Biochemist: The starting design is a 71-residue minibinder against an Enterococcus acetyltransferase. How does it sit on its target?

Target sequence: MIRRIAEKEDYPVLQDLWERSVIATHDFLSEEDRKQIKSNLPQAFEQVAVTLWYDYDKLVGFTGTYNGKLEMFFLEPSLRQQGFGSMILTELMKVENIHSVDVNTQNHSALTFYLRRGFEIDFEEAFDDQGRPYPITHLKWPEKG

Starting binder: MSEEEARGFLRSMQRFFEDFPDPSPRLIFVIYPILRDAAEEVEDPEIGREIRALYEQAEREVERIERRRRQ

Computed backbone of the complex, before any changes:
Amino acid sequence: MIRRIAEKEDYPVLQDLWERSVIATHDFLSEEDRKQIKSNLPQAFEQVAVTLWYDYDKLVGFTGTYNGKLEMFFLEPSLRQQGFGSMILTELMKVENIHSVDVNTQNHSALTFYLRRGFEIDFEEAFDDQGRPYPITHLKWPEKG
Amino acid sequence: MSEEEARGFLRSMQRFFEDFPDPSPRLIFVIYPILRDAAEEVEDPEIGREIRALYEQAEREVERIERRRRQ
């Protein structure tokens, strides 16, 4: 896979990809909340290292990382379940030493993905970081014993 | 699921029950179906047996929560 750092001119494409992904994986999220989160994404993109991931010339997804935390991980819905998520996560674990990730507890497919990759549940919160009633499961990568 | 993935998943779930001896209903209801599906997918009989034991432990927690709600 090929990757590059996002530029501000990429933000509209990433917002649309985010929306397609979230519609497919976050059916618990109200349309109102989704639209508000989408409009705030450019500000969120400025707070993390945003990376675009390609299979040849096709944009597969993007990640946002900061200080060992995987803050964002969104795939094009039509390209899921083809191993791209595993390939991207494996590369991030090598180059960014990812040690934690937060997942909406209601996003069962994402929880399954990380748990099967060896992440462990650290703790849970009843509200997201904006105080909305969407529970968050905090996952950690176990230290080598 | 590959053998490596199955072993990692098993360790993660064993750790979950160690770290959360009285897990929230929300976590148990999420973990329970993940364990069930994994127990059906794993081909290695030893790993599969251990995952099934954790699934049965989660099932007991689900039953306990549901009994309390009926009372």
């Amino acid at each position: 896979m090929i990757r590059r750092i996002a530029e501000k001119e990429d933000y509209p494409v990433l917002q649309d990809l985010w929306e397609r992904s979230v519609i497919a994986t976050h059916d618990f999220l109200s349309e109102e909340d989704r639209k508000q989160i989408k409009s705030n994404l450019p500000q969120a993109f400025e707070q993390v290292a945003v990376t675009l991931w390609y299979d040849y010339d096709k944009l597969v997804g993007f990640t946002g990382t900061y200080n060992g935390k995987l803050e964002m991980f969104f795939l094009e819905p039509s390209l899921r379940q083809q191993g791209f998520g595993s390939m991207i996560l494996t590369e991030l674990m090598k180059v960014e030493n990812i040690h934690s990730v937060d997942v909406n507890t209601q996003n069962h497919s994402a929880l399954t993905f990380y748990l099967r990759r060896g992440f462990e549940i650290d703790f849970e919160e009843a509200f997201d970081d904006q105080g909305r009633p969407y529970p968050i499961t905090h996952l950690k990568w176990p230290e080598k014993g | 699921m590959s053998e490596e993935e199955a072993r990692g998943f098993l360790r993660s779930m064993q750790r979950f029950f160690e770290d959360f001896p009285d897990p929230s209903p929300r976590l148990i209801f999420v973990i329970y179906p993940i364990l069930r599906d994994a127990a059906e997918e794993v081909e290695d009989p030893e790993i599969g047996r251990e995952i099934r034991a954790l699934y049965e432990q989660a099932e007991r927690e689900v039953e306990r929560i549901e009994r309390r709600r009926r009372q």

Structural biologist: Every structure and binding effect here is inferred by computation, not observed. The binder lays two helices across the target. From helix 1, F9 and M13 rest on target L115, F16 covers target I121, and S12 hydrogen-bonds to the target backbone at G118 and F119. In the binder's loop, F20 also meets I121, while S24 hydrogen-bonds to target E124. From helix 2, V30 and I34 touch target H108 and T112, and R26 and E41 form salt bridges with target E124 and R116, respectively. Each trial alters the best design so far, the parent sequence, and is compared with it.

Biochemist: The first trial combines F9L, M13I and S24Y. What happens?

Structural biologist: Together they are expected to reduce affinity. L9 keeps the contacts with target L115 and R116, but I13 only grazes L115, and Y24 loses the hydrogen bond to target E124. Binder I31 also leaves target I121. Looser packing and the lost bond may both matter, though no single replacement can be blamed.

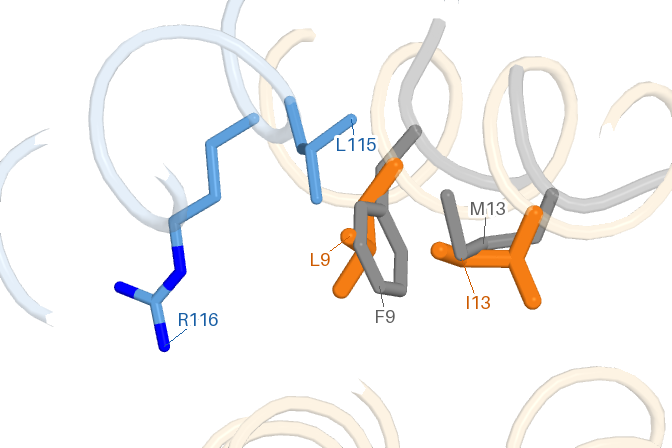
F9L and M13I beside target L115 and R116, with old side chains gray, new ones orange and target residues blue. Each close-up shows one of several predicted models, with close polar atoms joined by dashes; some don't hold up in repeat predictions, and the text doesn't count them.

Biochemist: What about F16Q, in helix 1?

Structural biologist: Expect reduced affinity. Glutamine touches target E120 and hydrogen-bonds to the backbone of target I121, where phenylalanine offers a nonpolar ring. Binder F9 also loses target L115 and R116. The new polar contacts probably cannot repay the lost hydrophobic packing, and F16 stays.

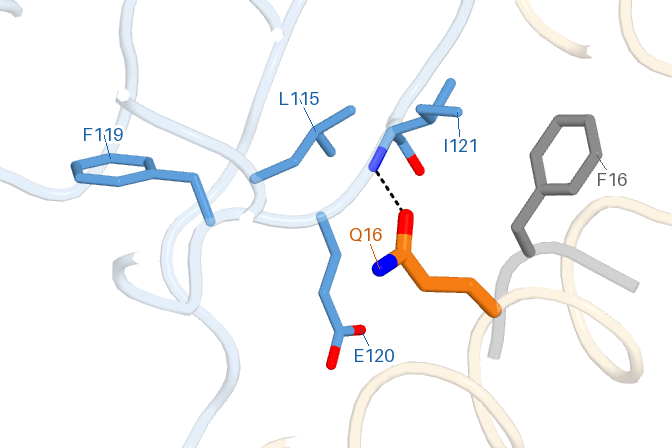
F16Q with target L115, F119, E120 and I121.

Biochemist: And R26W, in helix 2?

Structural biologist: This replacement is also expected to reduce affinity. Arginine lies against target T105, E124 and P135. Tryptophan keeps P135 and reaches target Q106, but gives up T105 and the salt bridge with E124. A rigid, bulky ring may fit poorly on this largely polar patch.

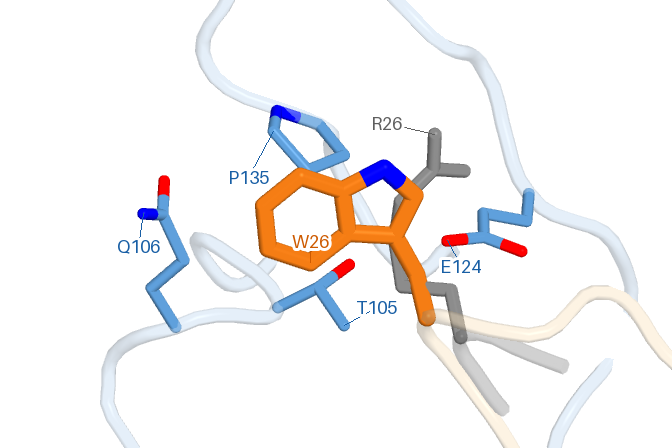
R26W with target T105, Q106, E124 and P135.

Biochemist: How does S12D fare?

Structural biologist: It is expected to reduce affinity sharply. The variant cannot be placed reliably on the target, so its contacts are unknown. Serine lies against the target backbone at G118 and F119, near E120, and my inference is that a negative charge is costly to bury there.

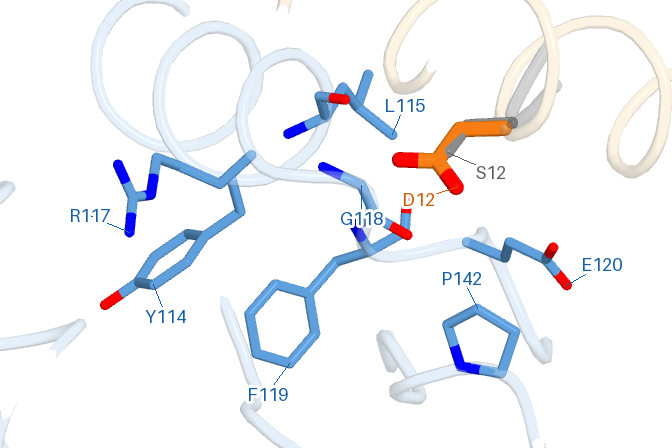
S12D laid onto the earlier design's pose, near target L115, G118, F119 and E120.

Biochemist: What does F20Y do in the loop?

Structural biologist: The expectation is reduced affinity, so the parent sequence stands. Tyrosine keeps the contact with target I121 and adds a hydrogen bond to the backbone of target D122. Those contacts do not explain the loss, although stripping water from a hydroxyl can cost more than a new bond returns.

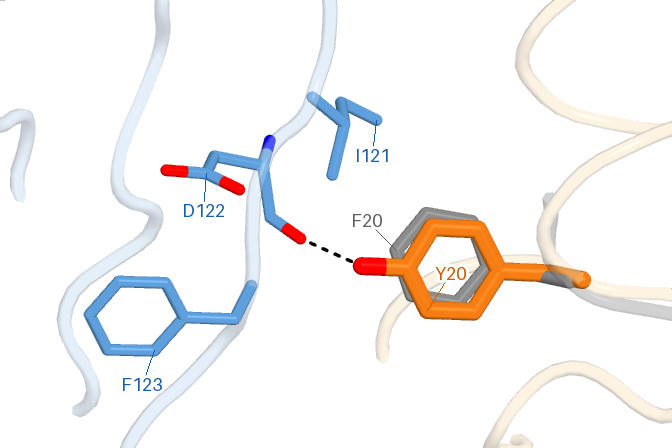
F20Y with target I121, D122 and F123.

Biochemist: What comes of S12A?

Structural biologist: Alanine is expected to enhance affinity, and it enters the parent sequence. Serine's hydrogen bonds to the target backbone at G118 and F119 give way to simple contact with target E120. Taken with the aspartate result, this suggests that the site suits a small, uncharged side chain and has no need of a hydroxyl.

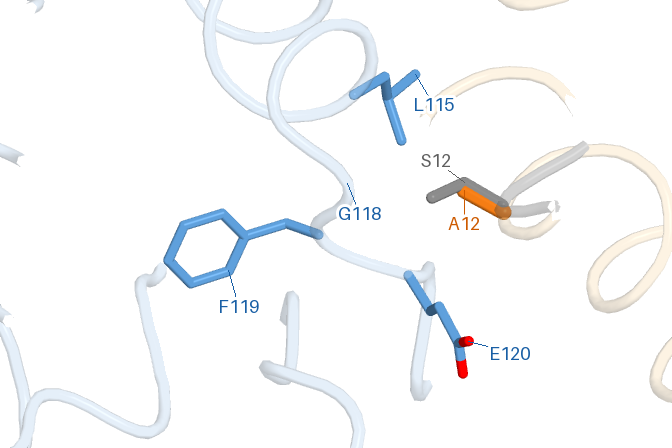
S12A with target L115, G118, F119 and E120.

Biochemist: And G8N, a helical turn away?

Structural biologist: That too is expected to enhance affinity and is carried forward. Glycine hardly reaches target G118, whereas asparagine rests against it and hydrogen-bonds to the backbone of target R116. Elsewhere, binder E5 gains contact with R116, binder R15 is no longer near the like-charged target K140, and binder I34 leaves target T112. The amide plausibly helps by engaging exposed backbone at the end of the target's helix.

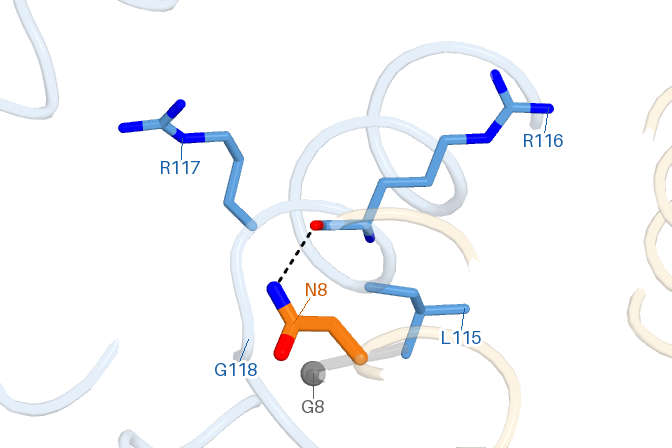
G8N with target L115, R116, R117 and G118.

Biochemist: What is the effect of I34V, in helix 2?

Structural biologist: Affinity is expected to stay about the same, so I34 remains. Isoleucine touches target L111 in this parent sequence, while valine touches target T112. Binder N8 loses its hydrogen bond to the target backbone at R116, but binder R11 gains one at G118. These exchanges may roughly cancel.

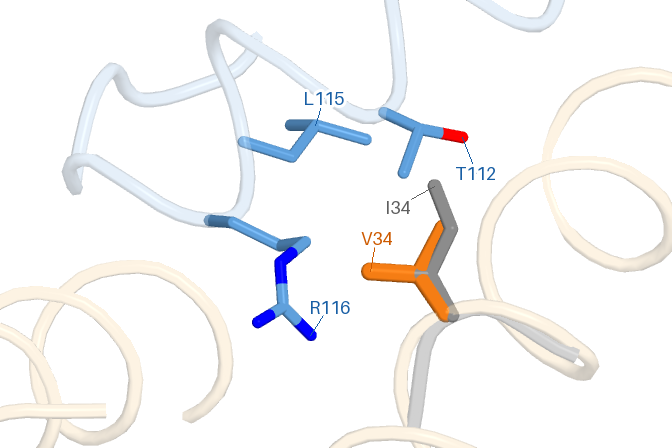
I34V with target T112, L115 and R116, the old binder laid onto the new pose.

Biochemist: How about R26S?

Structural biologist: Enhanced affinity is expected, and serine joins the parent sequence. Arginine's salt bridge with target E124 and its contacts with target A126 and P135 are traded for a hydrogen bond to E124. The salt bridge thus appears dispensable, though the contacts alone do not explain why the trade helps.

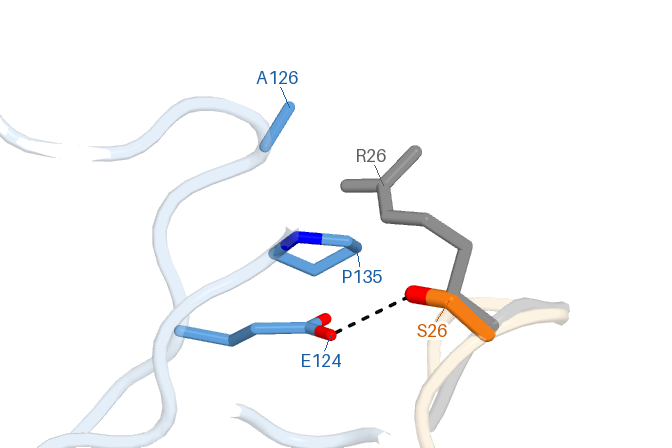
R26S with target E124, A126 and P135.

Biochemist: The next trial combines V30T, P33A and A39L. What is the result?

Structural biologist: As a set they are expected to enhance affinity, and all three are kept. T30 meets target T105 and H108 as valine does, A33 only brushes H108 as proline does, and position 39 has no lasting target contact either way. Binder I34 gains contact with H108, while binder M13 loosens from target L115. Removing a proline could steady helix 2, but this trial cannot apportion the credit.

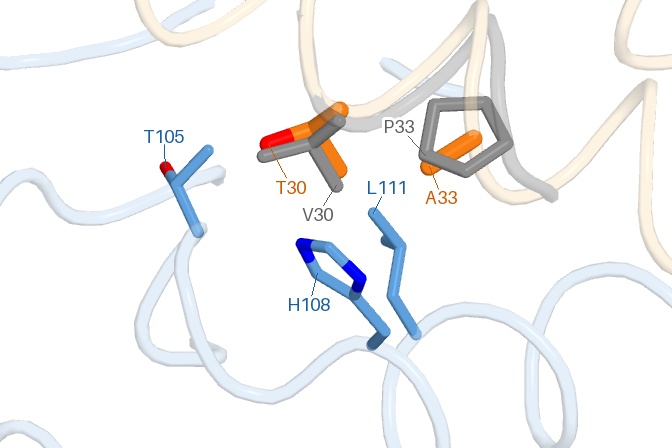
V30T and P33A with target T105, H108 and L111.

Biochemist: What does F20L bring?

Structural biologist: Little change in affinity is expected, and F20 stays. Leucine holds on to target I121 but loses target F123. Binder R15 loses its salt bridge with target E120, and a hydrogen bond to target E124 from the binder backbone at S24 replaces that from S26. Nonpolar cover for I121 may matter more here than an aromatic ring.

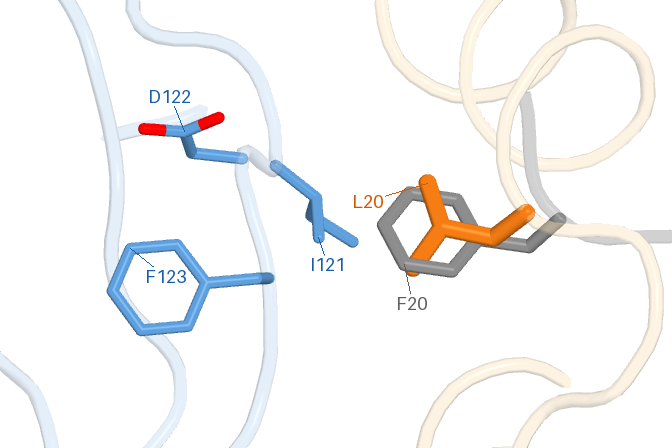
F20L with target I121, D122 and F123.

Biochemist: And S26M?

Structural biologist: It is expected to leave affinity essentially unchanged, so serine remains. Methionine gives up the hydrogen bond to target E124 and lies along target T105, Q106 and P135, while the backbone of binder S24 bonds to E124. The new contacts seem to compensate without adding anything.

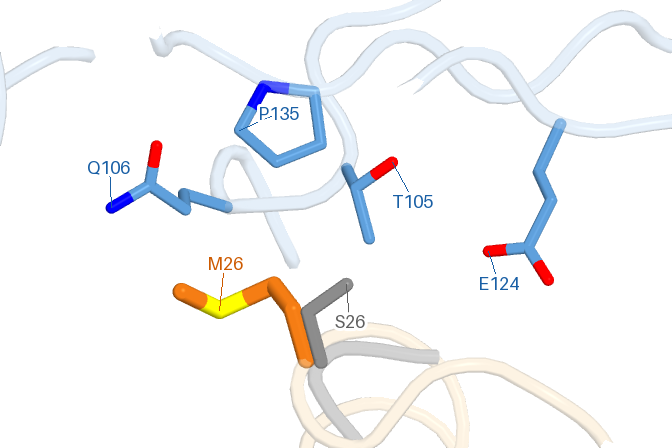
S26M with target T105, Q106, E124 and P135.

Biochemist: What about L27I, next door?

Structural biologist: Expected affinity holds level, and the replacement is not adopted. Both isomers rest against target E124, and isoleucine also reaches target T137. Moving the branch point apparently matters little, even with the extra contact.

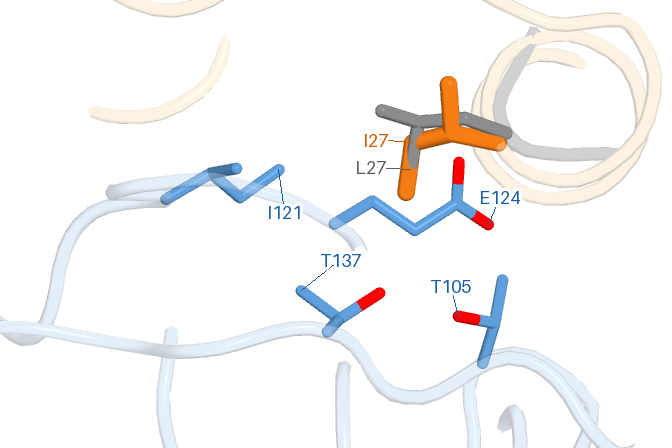
L27I with target T105, I121, E124 and T137.

Biochemist: How does M13Y turn out, in helix 1?

Structural biologist: Tyrosine is expected to reduce affinity greatly. Methionine only skims target L115 in the parent sequence, and the variant has no trustworthy modelled placement from which to read contacts. Perhaps the ring crowds the interface or disturbs the binder's own helices. A light contact need not mean spare room.

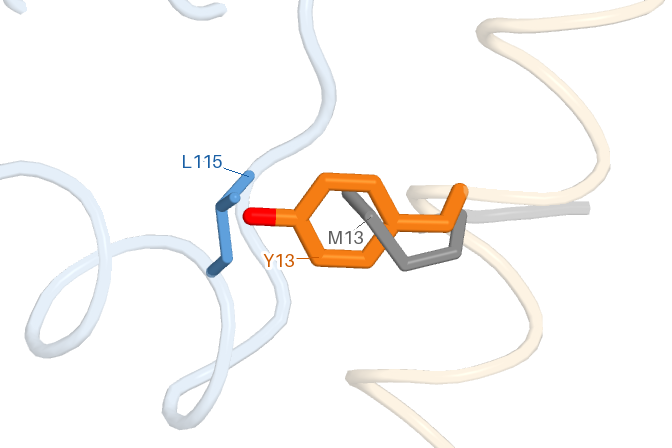
M13Y with target L115.

Biochemist: What happens with T30Y?

Structural biologist: Reduced affinity is expected, so T30 stays. Tyrosine retains threonine's contacts with target T105 and H108 and adds target Q106, which does not account for the loss. Since both valine and threonine are accommodated, the site may prefer a compact side chain.

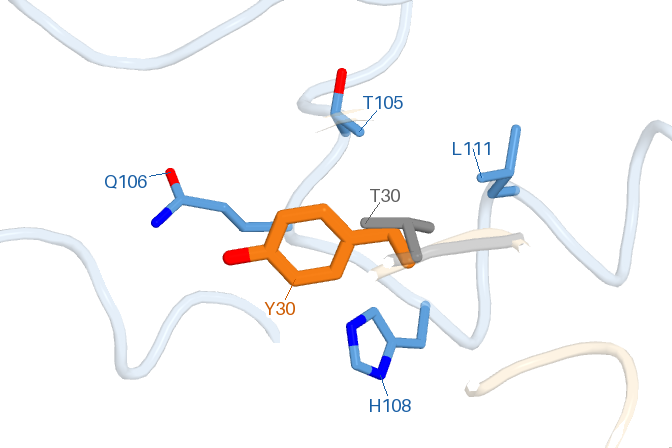
T30Y with target T105, Q106, H108 and L111.

Biochemist: And S26R?

Structural biologist: No appreciable shift in affinity is expected, and serine is retained. Arginine loses serine's hydrogen bond to target E124 and touches target Q106 and P135, without recovering its earlier salt bridge. Serine's advantage in the R26S trial may therefore depend on the rest of helix 2, which now differs.

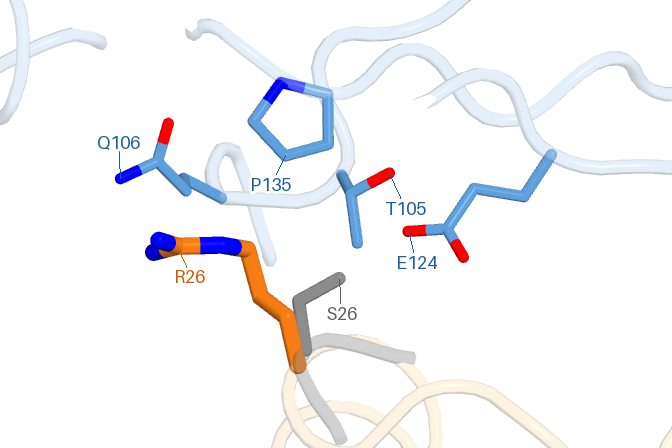
S26R with target T105, Q106, E124 and P135.

Biochemist: Which design is best overall?

Structural biologist: The one carrying G8N, S12A, R26S, V30T, P33A and A39L. Together these are expected to enhance affinity greatly over the start, and the interface is predicted with confidence.

Its sequence is: MSEEEARNFLRAMQRFFEDFPDPSPSLIFTIYAILRDALEEVEDPEIGREIRALYEQAEREVERIERRRRQ

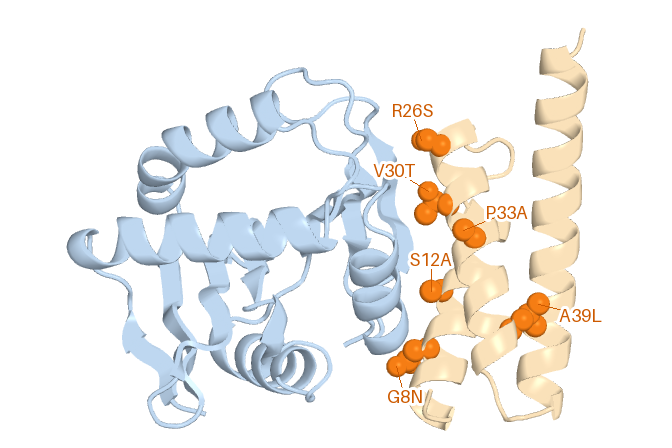
The whole final complex, with the target pale blue, the binder pale orange and side chains that differ from the start as orange spheres.

Biochemist: So what does this target want from a binder?

Structural biologist: The predictions favor a hydrophobic center, with binder F9 and a small, neutral A12 against target L115, and binder F16 and either phenylalanine or leucine at 20 over target I121. Around it they favor polar contacts: binder N8 to the target backbone at R116, binder S24 to target E124, and salt bridges from binder E5, R15 and E41 to target R117, E120 and R116, respectively, though no trial isolates those bridges.

Along binder helix 2, they favor a compact residue at 30, with T30, A33 and L39 supported only as a set. Position 27 accepts leucine or isoleucine, and in the final background 26 accepts serine, methionine or arginine. They argue most strongly against aspartate at 12 and tyrosine at 13, and also against glutamine at 16, tryptophan at 26 and tyrosine at 20 or 30, even where these make new contacts.